Scientist: An arginine, long and positively charged, sits on a helix at this site on the HTH-type transcriptional regulator RutR from Hyphomicrobiales.

The target sequence is: MGVSKPHLYYYFDHKEDLYRALLERAMNTWAADIDALDLAGDLRTVLRDYIHRKIDFSRDHPSLSKIYATEIISGAPHIGSFIDSVSTPQLLAKVAMVEEWAAAGLVRPISPADLFFCIWAMTQAYADFSDQMALMKKKDRLDETDYVAAKATIVQLVFGGLGLPLD

The starting design, a 75-residue minibinder, is: RRRRDDDDDDDEDDEEREFIAKALLKFLRKQDNGEALSEKDKELLPYMKEMAKDNSDDPEFLFLVDIAVDYLLRN

Modelled complex:
Amino acid sequence: MGVSKPHLYYYFDHKEDLYRALLERAMNTWAADIDALDLAGDLRTVLRDYIHRKIDFSRDHPSLSKIYATEIISGAPHIGSFIDSVSTPQLLAKVAMVEEWAAAGLVRPISPADLFFCIWAMTQAYADFSDQMALMKKKDRLDETDYVAAKATIVQLVFGGLGLPLD
Amino acid sequence: RRRRDDDDDDDEDDEEREFIAKALLKFLRKQDNGEALSEKDKELLPYMKEMAKDNSDDPEFLFLVDIAVDYLLRN
């Protein structure tokens, strides 16, 4: 009997759709976080708030950050279009903003794209590598005091590199 | 056709995995449309983790289900 070759079936593999939906949550949150740097306000306040929001995401949604990191390490097979059409234009707008800050003498000159790459790497490490950090601190997991320290440390490094006073 | 043939627990597991993924996608899209999950929907989410464990050995799938459930319960 039977049918030795299967008929063509419409199988809906929603695992990939679920994966993409979870990636979208991280990407959309981070897109909104970086857009908030366009709001009028004090330069130090907007940068501090941005760094804090990035750490808050790492604290509150570490598994979403890890899915994104895994996607990127694999060469971004599912999100290349989002990177090209959303993330890259957003970065270029922030590059222009940092160039204006430097031209106005508000910050020390720096490569603006690399500034954001460094901020992303430092803040996302508290999700993507939090297990290593917890092991080295002799903890089961990072706690609120660790995230408070991360925020303060990253702000200090970024402001120091930009020539901004902490206060 | 399903008949045949290679009918076994694997085919039933595939159908249950698809049901779980579809339900979670539906809940995520309800939130995208500004619609809050009902208390009944929230009560079902932990059950969906158990159902996934009962119907799959795929660690990636189980990880995605855990994340989606935790996200939906938090938001």

How do they meet?

Colleague: All structures and binding outcomes here are computed predictions, with no assay behind them. That arginine, the target's Arg25, forms a salt bridge with binder Asp32. The binder's first helix runs along target His14, Asp17 and Leu18, while its third covers target Lys15, Leu22 and a second helix carrying Ser63, Leu64 and Ile67.

Scientist: With that design as the reference, what does the binder replacement pair p.Glu18Gln/p.Leu64Ser do?

Colleague: Predicted binding is weaker. Gln18, in the first helix, still touches target His14 but loses the glutamate's hydrogen bonds to it. Ser64, in the third, only grazes target Leu18, Tyr19 and Leu22, which the leucine covers. The pose also shifts, so neither replacement can be singled out.

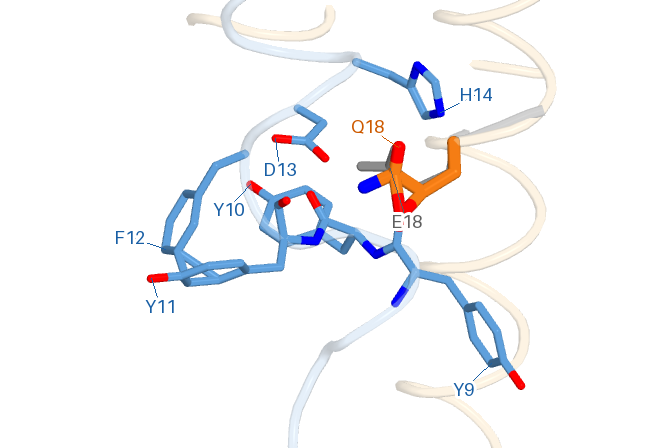
Replacement p.Glu18Gln near target Phe12 and His14, with the old side chain gray, the new one orange and target residues blue. Throughout, dashed lines are the polar contacts of just the one model drawn; some don't hold up in repeat predictions, and the text doesn't count them.

Scientist: And p.Glu18Ser/p.Phe61Leu?

Colleague: This also weakens predicted binding. Ser18 seems too short to hold target His14 and merely brushes it. Leu61, in the third helix, keeps the phenylalanine's contact with target Lys15 and adds Tyr11 in a shifted pose. The starting design remains the reference.

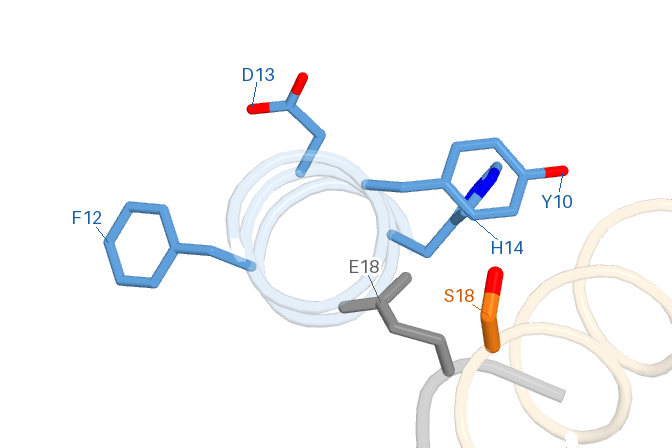
Replacement p.Glu18Ser beside target Tyr10, Phe12 and His14.

Scientist: What about p.Glu60Gln/p.Tyr71Glu, both in the third helix?

Colleague: Predicted binding is stronger, and this becomes the reference. Gln60 trades a salt bridge with target Lys15 for a hydrogen bond. Glu71 gives up the tyrosine's packing against target Arg25 but hydrogen-bonds to His61, and an acid plausibly suits those neighbours. As the pose moves, binder Gln31 also gains a hydrogen bond to Arg25.

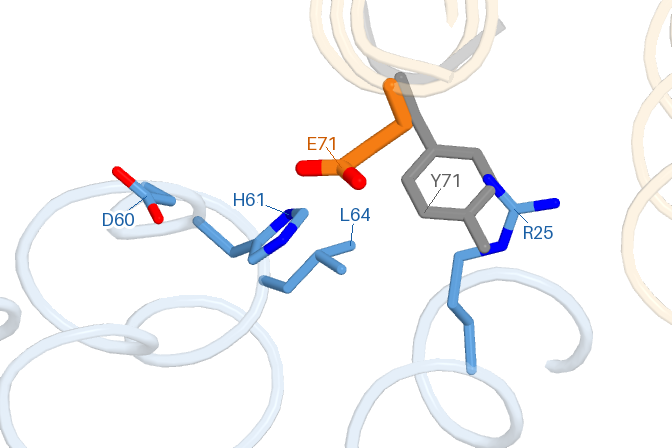
Replacement p.Tyr71Glu among target Arg25, His61 and Leu64.

Scientist: How does p.Phe61Ile/p.Leu64Phe compare with that?

Colleague: It is predicted to bind far more weakly. Ile61 still meets target Lys15, and Phe64 keeps the leucine's partners while adding target Ile67. Binder Leu24 loses target Leu18, but the contacts hardly explain so large a drop.

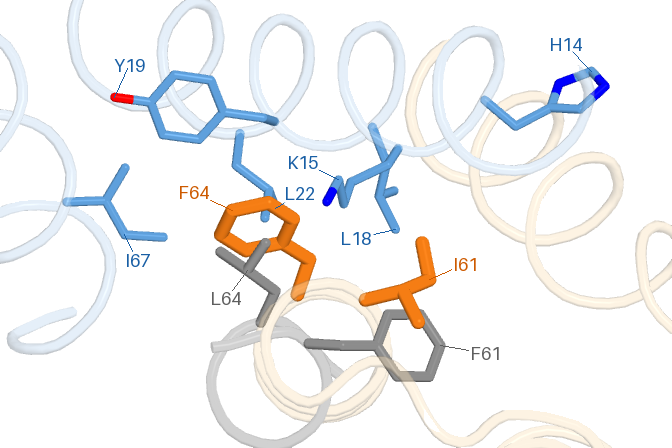
Replacements p.Phe61Ile/p.Leu64Phe with target Lys15, Leu18, Tyr19 and Leu22.

Scientist: Take p.Leu64Ser/p.Arg74Ala.

Colleague: Weaker binding is predicted. Ser64 retains only target Leu18. Near the end of the third helix, Arg74 lies against target Asp60 and His61 and hydrogen-bonds to the Asp60 backbone, and alanine reaches neither. Losing that hold may contribute, though the pose changes too.

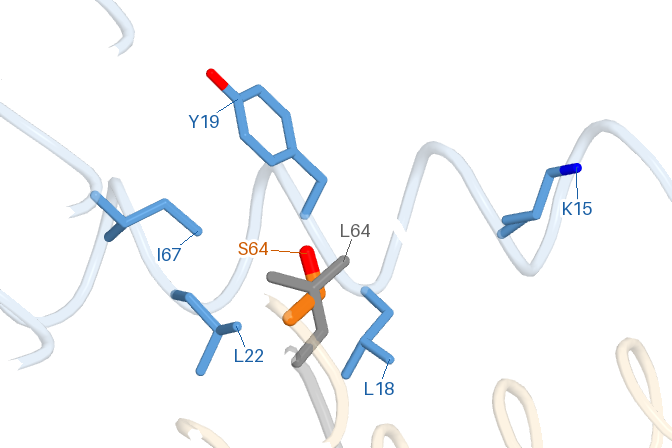
Replacement p.Leu64Ser facing target Lys15, Leu18, Tyr19 and Leu22.

Scientist: What happens with p.Glu18Gln/p.Ile67Val?

Colleague: Predicted binding strengthens, and both replacements enter the reference. By this stage Glu18 makes only glancing contact with target His14, whereas Gln18 rests against it and hydrogen-bonds to its backbone. Val67, in the third helix, keeps the isoleucine's contacts with target Leu22, Ser63 and Ile67. The restored hydrogen bond is a possible cause, but glutamine does not make it in the first trial, so context matters.

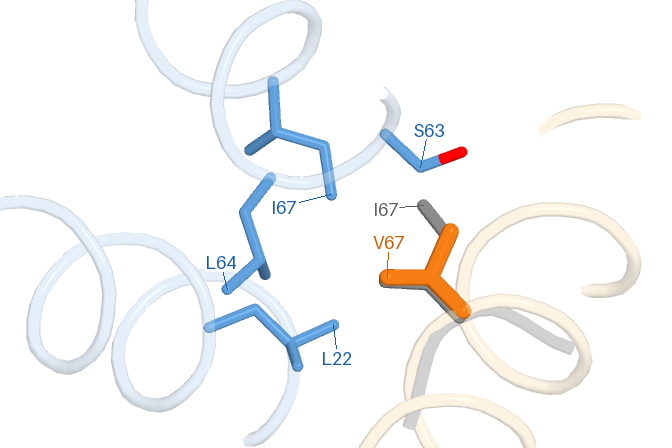
Replacement p.Ile67Val against target Leu22, Ser63 and Ile67.

Scientist: And p.Gln31Leu/p.Arg74Ala?

Colleague: The prediction is for weaker binding. Leu31, in the first helix, cannot make the glutamine's hydrogen bond to target Arg25, and binder Leu28 loses its backbone bond to that arginine. Ala74 again leaves target Asp60 and His61. Both trials removing Arg74 lose ground, which suggests that its reach is useful.

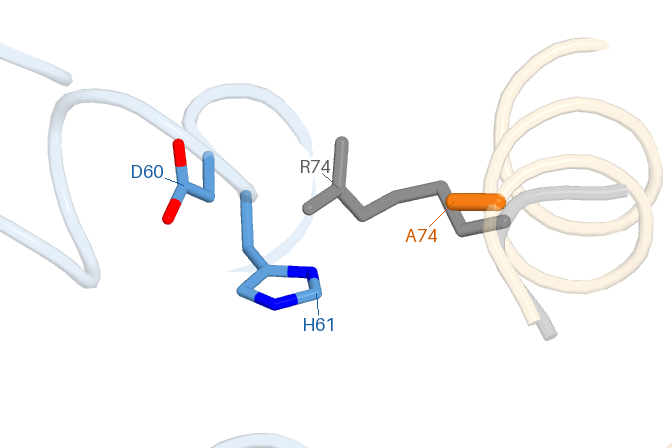
Replacement p.Arg74Ala opposite target Asp60 and His61.

Scientist: In the first helix, what does p.Lys22Ser/p.Leu25Lys do?

Colleague: Predicted binding stays about the same, so the reference stands. Lys25 keeps the leucine's contact with target Asp17 and adds a salt bridge, while Ser22 nearly lets go of target His14. The effects may cancel, or both may be small, since exposed salt bridges compete with water.

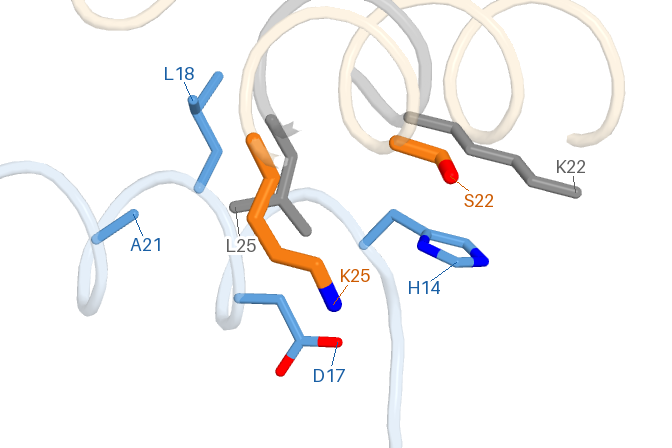
Replacements p.Lys22Ser/p.Leu25Lys near target His14 and Asp17.

Scientist: How about p.Asp32Leu/p.Phe61Glu?

Colleague: Binding comes out weaker in the prediction. Leu32, in the first helix, gives up the salt bridge with target Arg25 and only skims Glu24 and Asn28. Glu61 might seem a natural partner for target Lys15, yet it leaves the lysine for Tyr11. Either loss could matter.

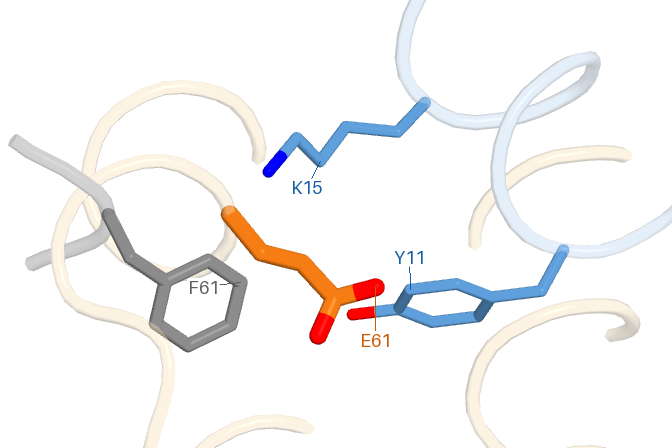
Replacement p.Phe61Glu with target Tyr11 and Lys15.

Scientist: What of p.Val67Arg/p.Glu71Met?

Colleague: Predicted binding is far weaker, and no reliable pose emerges, so any reason rests on the old contacts. Arginine would bring a bulky charge to where valine meets target Leu22 and Ile67. Methionine cannot reproduce the salt bridge that Glu71 now makes with target Arg25, and is a poor substitute in its hydrogen bond to His61.

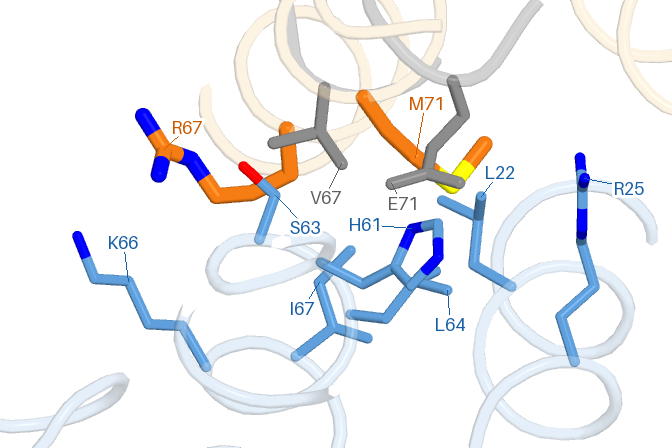
Replacements p.Val67Arg/p.Glu71Met with target Leu22, Arg25, His61 and Ile67.

Scientist: And p.Gln31Leu/p.Glu71Tyr?

Colleague: Much weaker binding is predicted. Leu31 has no lasting contact with the target. Tyr71 lies against target Arg25, His61 and Leu64, but without the glutamate's salt bridge or hydrogen bond. Covering this spot apparently does not make up for losing polar bonds there.

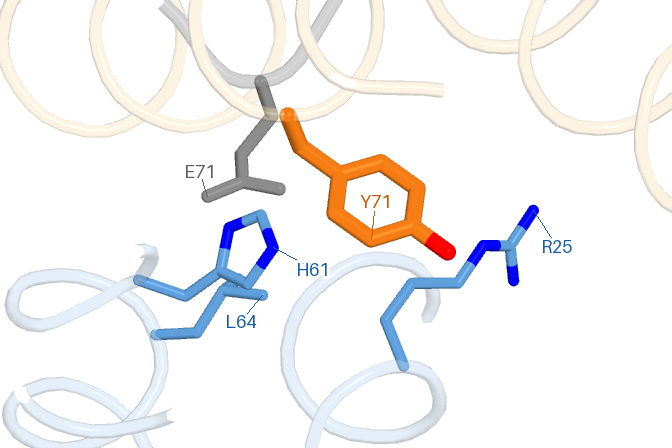
Replacement p.Glu71Tyr among target Arg25, His61 and Leu64.

Scientist: What does p.Leu24Ala/p.Phe61Ile give?

Colleague: A large fall in predicted binding. Ala24, in the first helix, still touches target Leu18, and Ile61 keeps Lys15 and adds Tyr11 as the pose shifts. The contacts say little about why. Both trials with Ile61 fall steeply, so perhaps the flat phenylalanine ring fits the lysine's carbon chain better, though each includes another replacement.

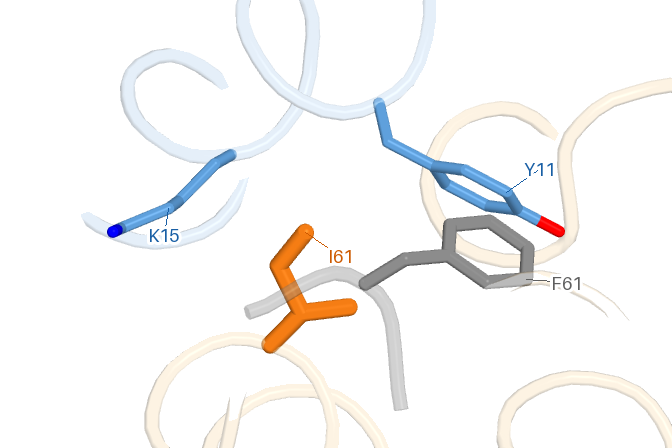
Replacement p.Phe61Ile near target Tyr11 and Lys15, with the old binder laid onto the new pose.

Scientist: Consider p.Leu28Phe/p.Glu71Asp.

Colleague: Here predicted binding is far weaker. Asp71 preserves both the salt bridge with target Arg25 and the hydrogen bond to His61. Phe28, in the first helix, spreads over target Leu18, Leu22 and Arg25 but loses the backbone hydrogen bond to Arg25. The ring may be too bulky, or the shorter acid may bond with poorer geometry.

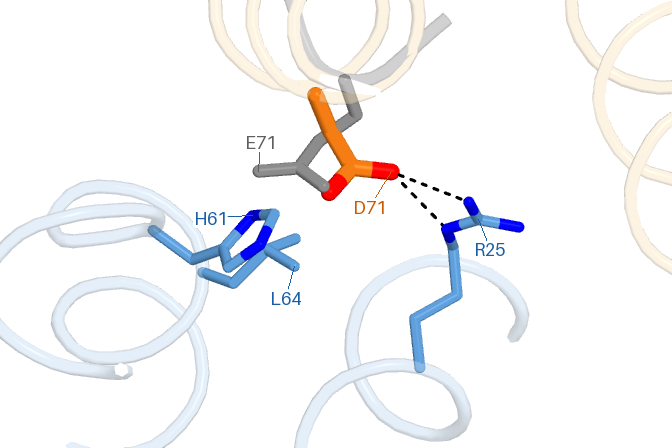
Replacement p.Glu71Asp beside target Arg25, His61 and Leu64.

Scientist: How does p.Arg17Glu/p.Leu64Ser fare?

Colleague: Predicted binding is stronger, and the pair is carried into the reference. In the first helix, Arg17 has no settled contact, whereas Glu17 forms a salt bridge with target Lys15. Binder Ala21 gains contact with Lys15 and Leu18, and Gln60 moves from Lys15 to target Tyr19. Ser64 keeps Leu18 but drops Tyr19. Since that serine also appears in two losing trials, the charge reversal is the likelier cause, although it is never tested alone.

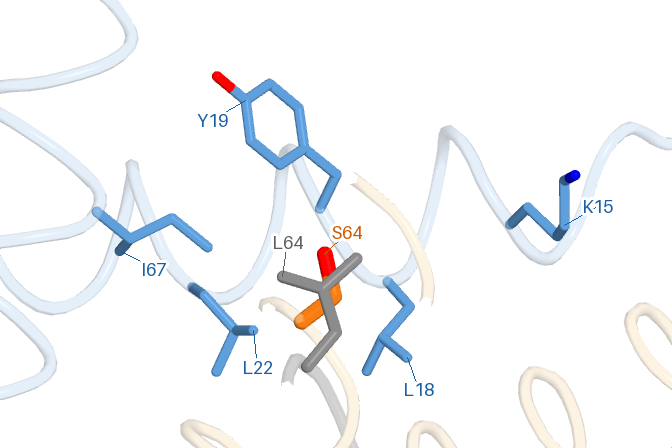
Replacement p.Leu64Ser with target Lys15, Leu18 and Tyr19.

Scientist: What about p.Ala21Val/p.Leu28Tyr?

Colleague: Predicted binding weakens sharply. Ala21 nestles against target His14, Lys15 and Leu18, and valine loses the lysine. Tyr28, like Phe28, lies against target Arg25 without the backbone hydrogen bond. Binder Gln18 and Lys22 also lose interactions with His14, as though the larger side chains pry the first helix away.

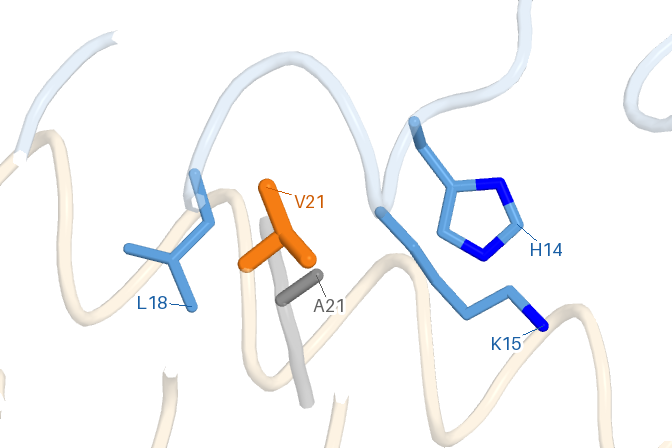
Replacement p.Ala21Val against target His14, Lys15 and Leu18.

Scientist: And p.Gln31Leu/p.Phe63Met?

Colleague: Predicted binding is essentially unchanged, and the reference stays. Met63, in the third helix, covers target Lys66, Ile67 and Thr70 as phenylalanine does. Leu31 lets go of target Arg25, as do the Leu28 backbone bond and the Glu71 salt bridge. Unless methionine compensates, these bonds are dispensable here, which hints that the replacements at 74 and 71 matter more in the earlier Leu31 trials, and that Glu71 offers more than its salt bridge.

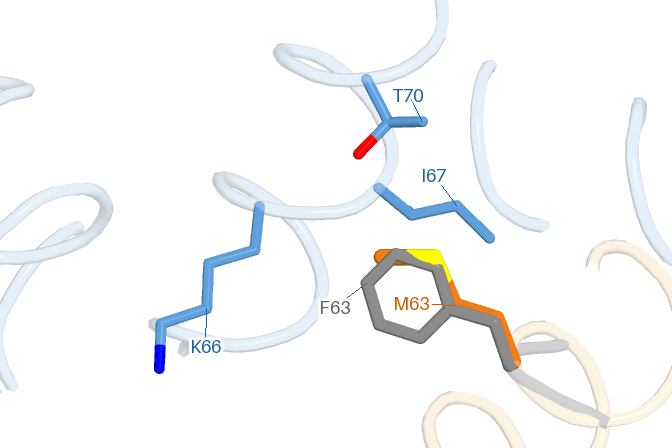
Replacement p.Phe63Met over target Lys66, Ile67 and Thr70.

Scientist: Which design is best overall?

Colleague: The one carrying p.Arg17Glu/p.Glu18Gln/p.Glu60Gln/p.Leu64Ser/p.Ile67Val/p.Tyr71Glu. Its predicted binding is far stronger than the starting design's, and its interface is modelled with confidence.

Its sequence is: RRRRDDDDDDDEDDEEEQFIAKALLKFLRKQDNGEALSEKDKELLPYMKEMAKDNSDDPQFLFSVDVAVDELLRN

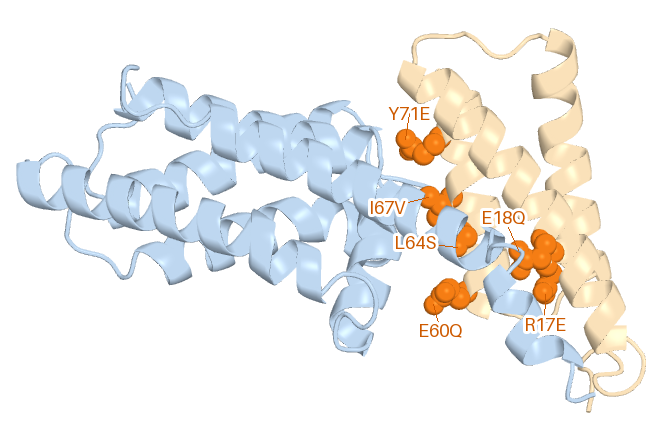
The whole final complex, with the target pale blue, the binder pale orange and side chains that differ from the start as orange spheres.

Scientist: So what does this target want from a binder?

Colleague: The predictions favor a nonpolar middle with polar partners at either end, though paired replacements leave individual credit uncertain. Target Leu18 and Leu22 take modest aliphatic side chains: binder Ala21, Leu24, Leu25, Leu28, Val67 and Ala68. At one end, target Lys15 is met by the acids Glu17 and Asp58 and the ring of Phe61, while Gln18 hydrogen-bonds to target Asp13 and the His14 backbone. At the other, target Arg25 pairs with binder Asp32 and Glu71. That glutamate also bonds to target His61, and binder Arg74 reaches the Asp60 backbone.

There appears to be some freedom at binder positions 22, 25, 31 and 63, and serine at 64 is acceptable in the right setting. The predictions argue against aromatic rings at 28 or 64, extra bulk at 21, arginine at 67, trimming Leu24 or Arg74, and giving up Asp32, Phe61 or Glu71.